Mutating an antibody Fv against ThiS

The target is ThiS, a small sulfur-carrier protein of thiamine biosynthesis, here from Ornatilinea apprima. All structures and outcomes below are computed, so each verdict reflects a predicted interface score and not a measured affinity.

Target sequence: MIEFLGVARNVTGIRKFPIKVSEQATYHDVTRLLSEMYPTLVGEVIHESGDTFIESNVISRNGQQMIRSEQFHQQPADGDLLLVMSILAGG

Starting Fv: VH: QVQLVQSGAEVKKPGASVKVSCKASGYTFTYYGISWVRQAPGQGLEWMGVILVLFAAMYAQKLQGRVTMTTDTSTSTAYMELRSLRSDDTAVYYCARSDHGRLDVWGQGTTVTVSS VL: DIQMTQSPSSLSASVGDRVTITCRASEDIAKALSWYQQKPGKAPKLLIYAADKLETGVPSRFSGSGSGTDFTLTISSLQPEDFATYYCQQNNFPSTFGQGTKLEIK

Residues are numbered sequentially along each chain, not by an antibody scheme. Binder residues are marked heavy-chain or light-chain, and all others belong to the target.

The starting design sits against a helical stretch of ThiS, from Asp29 to Thr40, and the loops beside it. In CDR-H2, heavy-chain Phe55 lies among the target's Ile19, Val21, Asp29, Val30 and Leu33, while heavy-chain Leu54 and Ala56 pair backbone to backbone with Ser22 and Lys20. Heavy-chain Val50, Leu52 and Met58 add nonpolar contacts around Leu33 and Met37. In CDR-H3, heavy-chain Ser98 and the backbones of heavy-chain His100 and Gly101 hydrogen-bond to the target's Glu36. Light-chain Asn92 and Phe93 rest against Tyr38, and the latter also pairs with the backbone of Met37. This design is the first running best.

1. The first variant combines heavy-chain Leu52→Phe, Phe55→Gln and His100→Tyr with light-chain Phe93→Tyr, and it is a far poorer predicted binder. No reliable pose emerges, so only the old contacts can be read. Heavy-chain Phe55 covers a largely hydrophobic patch, which a polar glutamine probably suits badly. The other mutations add bulk against the target's Leu33, Pro39 and Met37. Any of them could contribute, and the starting design stays.

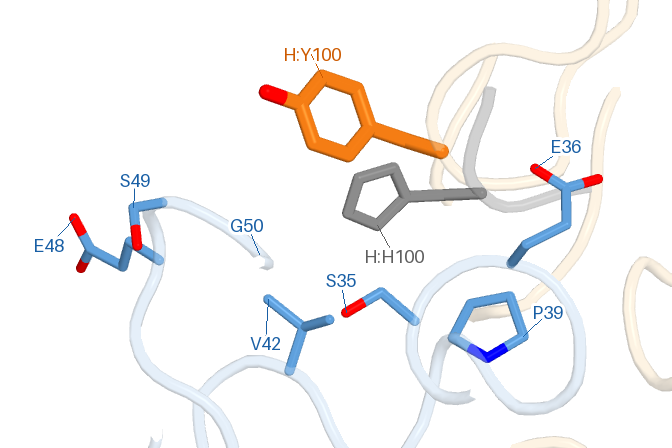
Heavy-chain His100→Tyr, laid onto the earlier design's pose near the target's Ser35, Glu36, Pro39 and Val42, with the old side chain gray, the new one orange and target residues blue. These views use one predicted model apiece and draw its polar contacts as dashes; a bond that most other predictions lack is treated as absent in the text.

2. With heavy-chain Leu52→Arg and Ser98→Arg, computed binding goes down. Leucine at 52 lies against the target's Leu33 and Glu36. Arginine keeps the Leu33 contact and forms a salt bridge with Glu36, but also brings its positive charge close to Arg32. At 98, serine's hydrogen bond to Glu36 gives way to one aimed at that residue's backbone. Heavy-chain Gly101 loses its bond to Glu36, and the contact with Pro39 passes from heavy-chain His100 to light-chain Asn91. Charge repulsion and the disturbed hydrogen bonds plausibly outweigh the salt bridge. Both mutations are dropped.

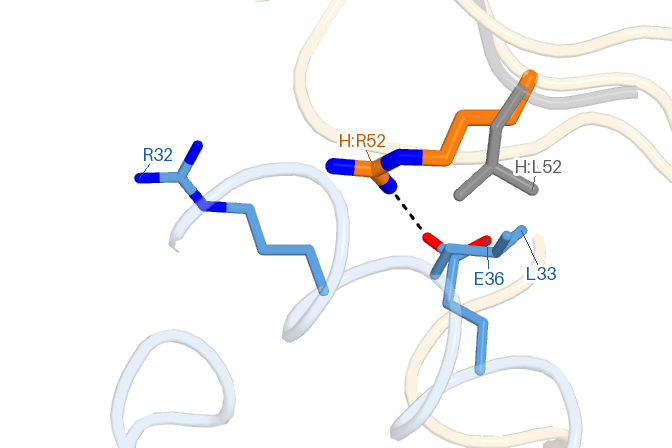
Heavy-chain Leu52→Arg beside the target's Arg32, Leu33 and Glu36.

3. Light-chain Ala30→Val leaves predicted binding essentially unchanged. Alanine only grazes the target's Thr40, and the larger valine settles against it. This small contact at the edge of the site seems to be worth little, and alanine stays.

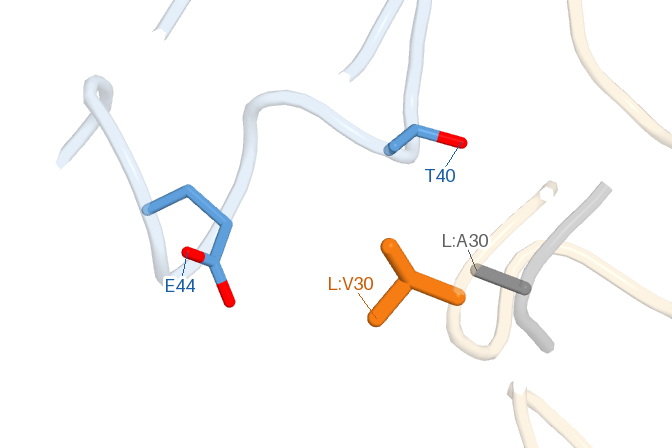
Light-chain Ala30→Val with the target's Thr40 and Glu44.

4. Heavy-chain His100→Gln is predicted to stabilize the complex. Histidine touches the target's Ser35, Pro39 and Val42. Glutamine gives up Pro39 but keeps the others, along with the backbone hydrogen bond to Glu36, and adds a hydrogen bond to the backbone of Glu48. Its flexible, amide-tipped side chain apparently reaches a partner that the ring does not, which is the likeliest source of the gain. Elsewhere, heavy-chain Met58 picks up Leu33, while heavy-chain Val50 leaves Met37 and light-chain Asn92 leaves Tyr38. This variant becomes the running best.

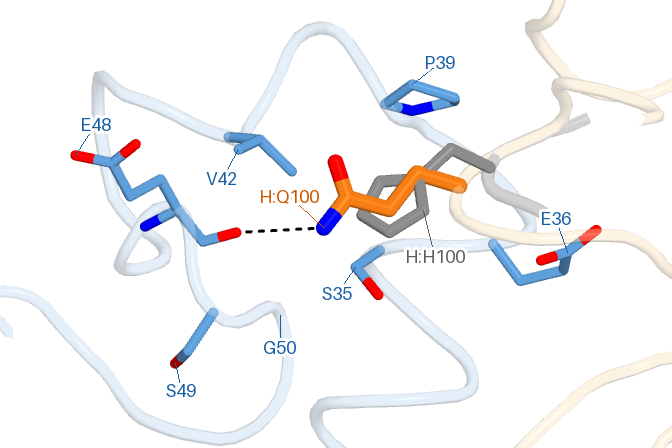
Heavy-chain His100→Gln among the target's Ser35, Glu36, Pro39, Val42 and Glu48.

5. Pairing heavy-chain Leu54→Thr with Ser98→Asn greatly reduces predicted binding, and the complex has no trustworthy pose. In the running best, leucine at 54 lies across the target's Ser22, Ala25 and Asp29, a surface that the shorter threonine may cover poorly. Serine at 98 bonds to Glu36, and asparagine may be too long to reproduce that geometry. The two effects cannot be separated, and neither mutation is kept.

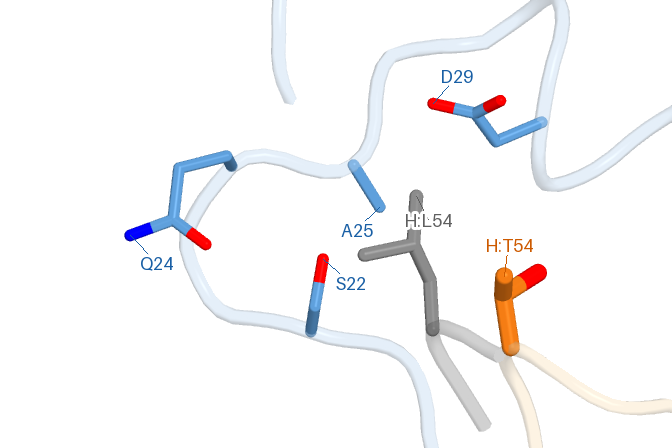
Heavy-chain Leu54→Thr near the target's Ser22, Gln24, Ala25 and Asp29.

6. The variant with heavy-chain Ala56→Glu and Asp99→Ile is superior by the score. At 56, the backbone hydrogen bond with the target's Lys20 is replaced by packing against that lysine. The opposite charges may help, although no salt bridge appears. At 99, both aspartate and isoleucine only brush Glu36, so the contacts explain little, but removing a negative charge near that glutamate could ease repulsion. Neither mutation can be credited alone, and both enter the new running best.

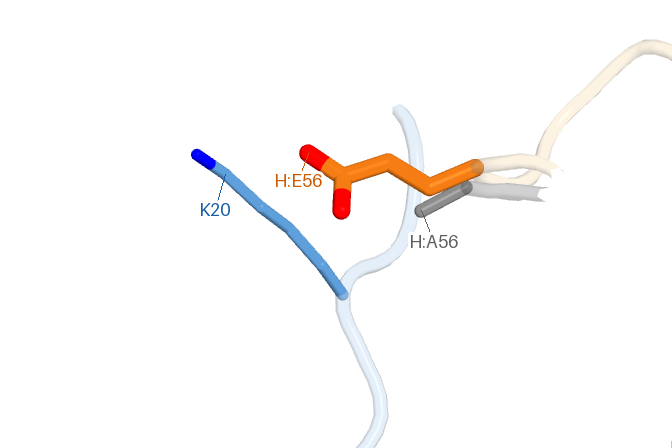
Heavy-chain Ala56→Glu next to the target's Lys20.

7. Heavy-chain Val50→His, Leu54→Val and Phe55→Val, together with light-chain Ile29→Gly, give a poorer predicted binder. Histidine at 50 touches the target's Glu36 just as valine does. Valine at 54 keeps the backbone pairing with Ser22 but no longer reaches Ala25, and valine at 55 holds Val21 and Leu33 while losing Asp29 and Val30. Heavy-chain Leu52 also shifts from Glu36 to Arg32, and heavy-chain Met58 leaves Leu33. There are gains, including backbone hydrogen bonds from light-chain Gly29 to Thr40 and from heavy-chain Glu56 to Lys20. They apparently do not repay the thinner packing of CDR-H2, and the running best stands.

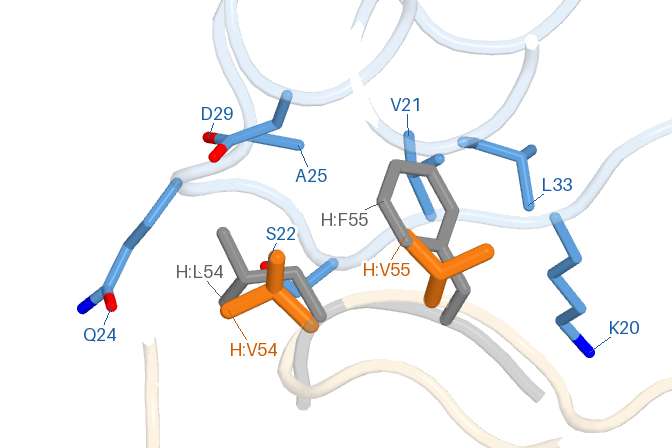
Heavy-chain Leu54→Val and Phe55→Val against the target's Val21, Ser22, Ala25, Asp29 and Leu33.

8. On its own, heavy-chain Gly101→Arg is predicted to destabilize the complex severely, leaving no dependable pose. Glycine here bonds to the target's Glu36 through its backbone. A positive residue near a glutamate can look attractive, but glycine allows a close approach and backbone angles that other residues resist. Arginine probably crowds the target or reshapes the loop. Glycine is retained.

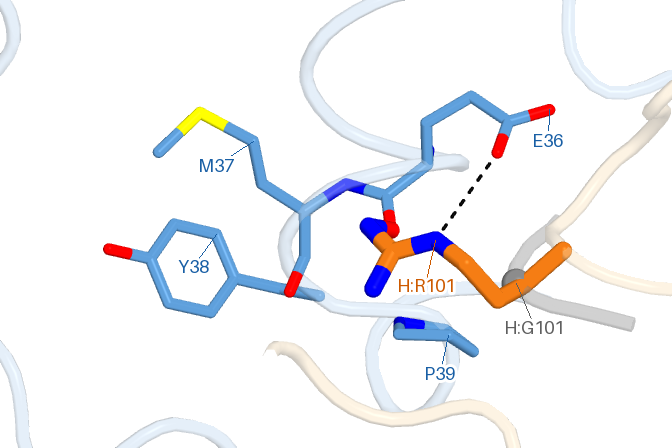
Heavy-chain Gly101→Arg near the target's Glu36, Met37, Tyr38 and Pro39.

9. After light-chain Glu55→Gln, computed binding stays about level. Neither side chain at this CDR-L2 position makes a lasting contact with ThiS, so removing the charge has little to act on. Heavy-chain Tyr31 and Leu52 come to touch the target's Arg32, without evident benefit. The mutation is not carried forward.

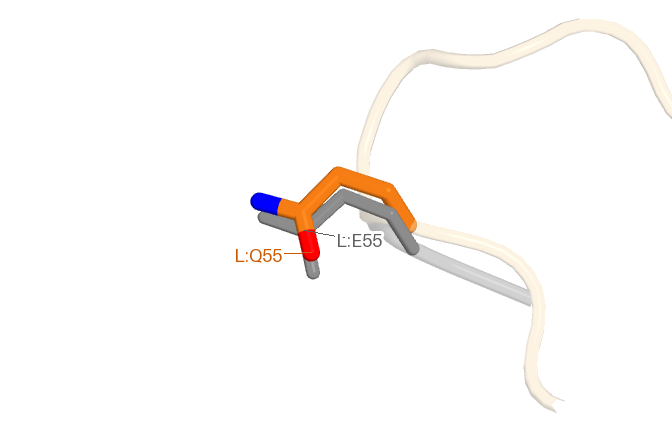
Light-chain Glu55→Gln, with no target residue close enough to be drawn.

10. Heavy-chain Ile99→Tyr ties roughly with the running best by the score. Isoleucine hardly meets the target's Glu36, whereas tyrosine reaches the backbone of Ser49 and forms a hydrogen bond. Meanwhile, heavy-chain Met58 loses Leu33. The changes may cancel, or the new bond may offer little over bonding to water. Isoleucine stays, though the position evidently tolerates a larger uncharged residue.

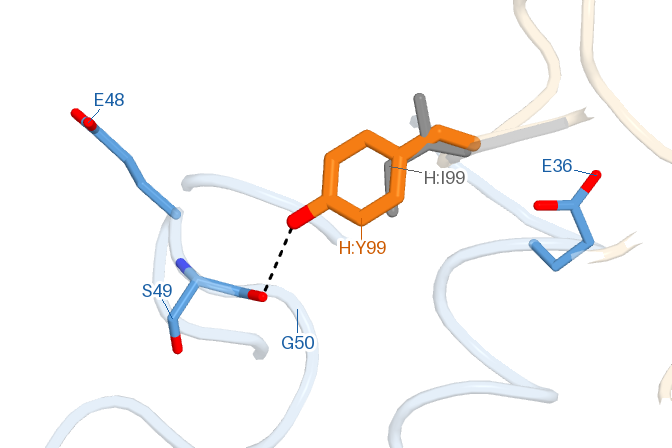
Heavy-chain Ile99→Tyr with the target's Glu36, Glu48, Ser49 and Gly50.

11. When heavy-chain Val50→Asn, Ser98→Arg and Gly101→Arg join light-chain Asn92→Met, computed binding goes down steeply. The Fv cannot be placed with confidence. All three original heavy-chain residues contact the target's Glu36, while light-chain Asn92 rests on Pro39. Arginine at 101 has a similar effect alone in variant 8, so it may account for this result, and little can be learned about the other mutations. None is adopted.

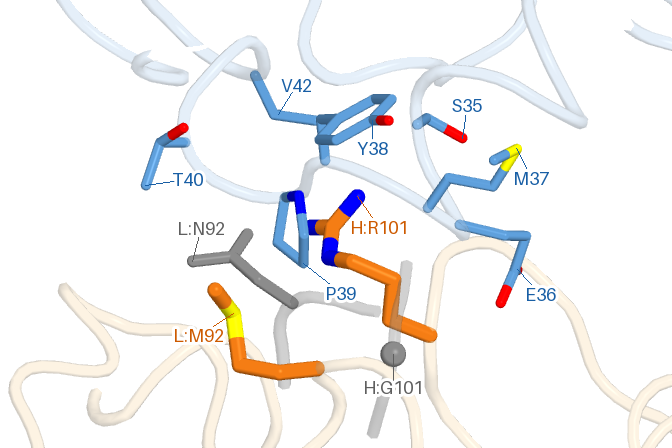
Heavy-chain Gly101→Arg and light-chain Asn92→Met along the target's Ser35 to Thr40 and Val42.

12. The combination of heavy-chain Phe55→Asn and Gly101→Asn is far inferior by the score, again without a credible pose. The first mutation puts a small polar amide where a ring covers the target's Val21, Val30 and Leu33. The second adds a side chain where the backbone approaches Glu36. Either could plausibly unseat the Fv, and the running best is unchanged.

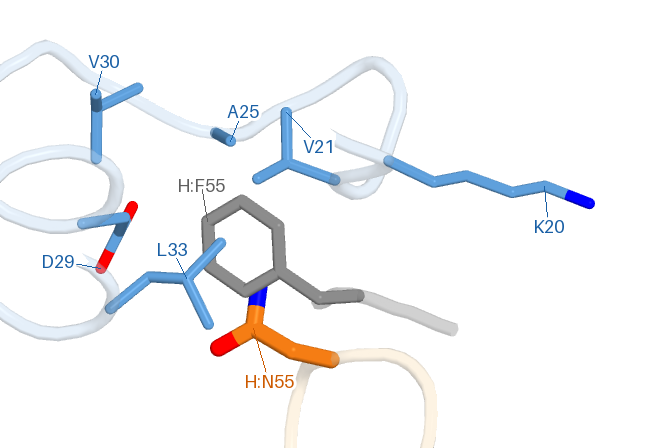
Heavy-chain Phe55→Asn facing the target's Val21, Asp29, Val30 and Leu33.

13. With heavy-chain Met58→Trp and light-chain Ile29→Val, Ala30→Gly and Asn92→Ile, predicted binding is improved. Tryptophan keeps methionine's contacts with the target's Leu33 and Met37 and extends to Phe17. Isoleucine at 92 trades Pro39 for Tyr38 and Thr40, while light-chain Ala32 takes up Pro39 and heavy-chain Tyr31 meets Arg32. Light-chain positions 29 and 30 only skim Thr40, before and after. Broader hydrophobic coverage at 58 and 92 is a reasonable explanation, although no mutation is isolated. All four pass into the running best.

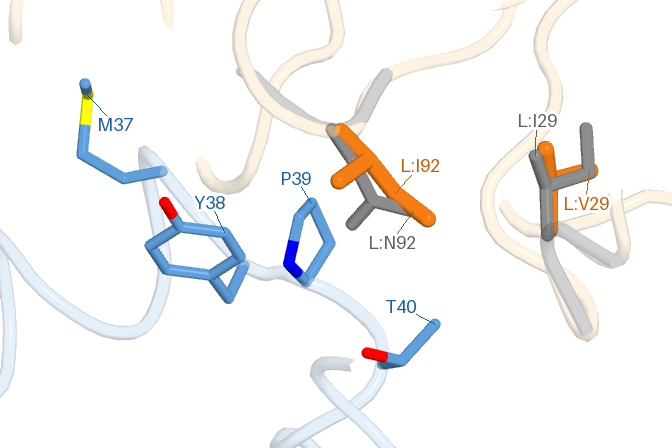
Light-chain Asn92→Ile and Ile29→Val near the target's Met37, Tyr38, Pro39 and Thr40.

14. Heavy-chain Phe55→Trp and Ile99→Leu, with light-chain Ala32→Ile and Ile92→Leu, make a much poorer predicted binder. Tryptophan at 55 gains the target's Ile19, Lys20 and Ala25 but loses Val21. Isoleucine at 32 adds Thr40 to its Pro39 contact, and leucine at 92 leaves Tyr38 and Thr40 for Pro39. Position 99 remains marginal. Elsewhere, heavy-chain Trp58 loses Phe17, and light-chain Phe93 loses its backbone bond with Met37. The larger side chains may gain their contacts by pushing neighbours out of place. The variant is set aside.

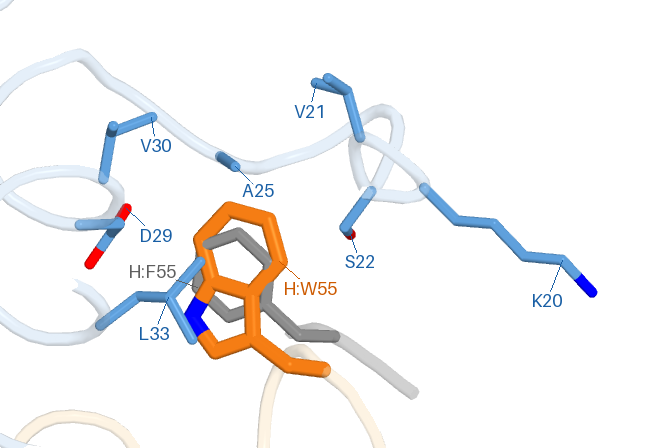
Heavy-chain Phe55→Trp among the target's Lys20, Val21, Ala25, Asp29, Val30 and Leu33.

15. Under heavy-chain Glu56→Tyr and Gly101→Asn, predicted binding is sharply reduced, and no convincing pose is found. In the running best, glutamate at 56 only grazes the target's Lys20, whereas glycine at 101 still bonds to Glu36. Since every variant that replaces this glycine loses its pose, it is the stronger suspect, though the tyrosine is never tested alone. Both mutations are discarded.

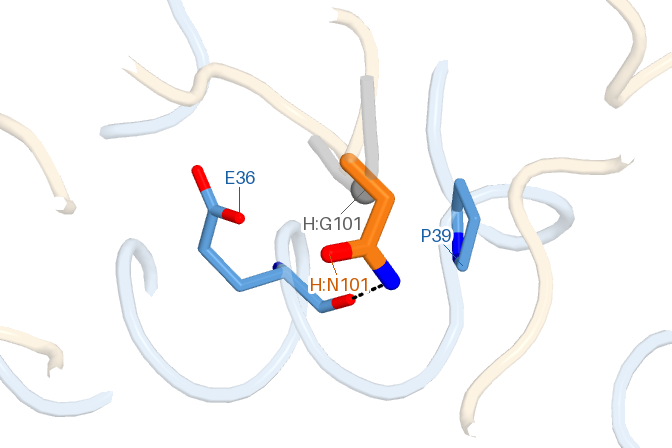
Heavy-chain Gly101→Asn beside the target's Glu36 and Pro39.

The overall best is variant 13. It carries heavy-chain Ala56→Glu, Met58→Trp, Asp99→Ile and His100→Gln, and light-chain Ile29→Val, Ala30→Gly and Asn92→Ile. It is a far better predicted binder than the start, with an interface modelled at moderate confidence. In it, the unmutated light-chain Lys53 also forms a salt bridge with the target's Glu48.

Final Fv: VH: QVQLVQSGAEVKKPGASVKVSCKASGYTFTYYGISWVRQAPGQGLEWMGVILVLFEAWYAQKLQGRVTMTTDTSTSTAYMELRSLRSDDTAVYYCARSIQGRLDVWGQGTTVTVSS VL: DIQMTQSPSSLSASVGDRVTITCRASEDVGKALSWYQQKPGKAPKLLIYAADKLETGVPSRFSGSGSGTDFTLTISSLQPEDFATYYCQQNIFPSTFGQGTKLEIK

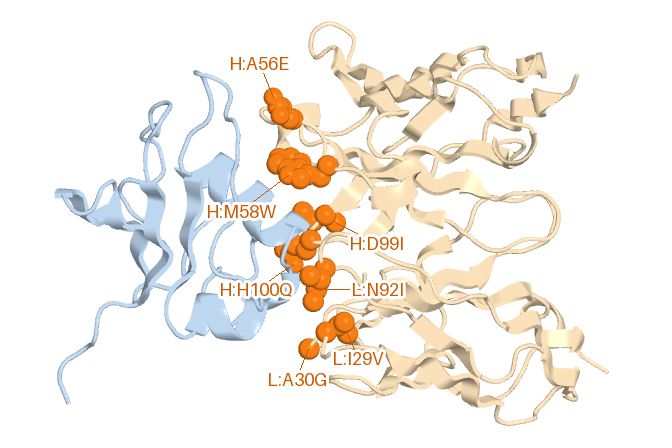
The whole final complex, with the target pale blue, the binder pale orange and side chains that differ from the start as orange spheres.

For this face of ThiS, the predictions favor well-fitted hydrophobic side chains in CDR-H2: heavy-chain leucines at 52 and 54, phenylalanine at 55 over the target's Val21, Val30 and Leu33, and tryptophan at 58 spanning Phe17, Leu33 and Met37. Around the target's Glu36, they favor a small hydroxyl at heavy-chain 98, an uncharged residue at 99, a glutamine at 100 that reaches the Glu48 backbone, and glycine at 101. On the light-chain side, the best design sets isoleucine at 92 against Tyr38 and Thr40 and pairs the backbone of phenylalanine 93 with Met37. Evidence from single mutations supports heavy-chain Gln100 and Gly101, while the other preferences rest on combined changes and modelled contacts.

The predictions argue against adding a side chain at heavy-chain 101, placing positive charge beside the target's Arg32, and making heavy-chain 55 smaller, polar or bulkier. An extra peripheral contact may bring no predicted gain, and it is a poor trade if it disturbs the packing around Leu33 or the hydrogen bonds to Glu36.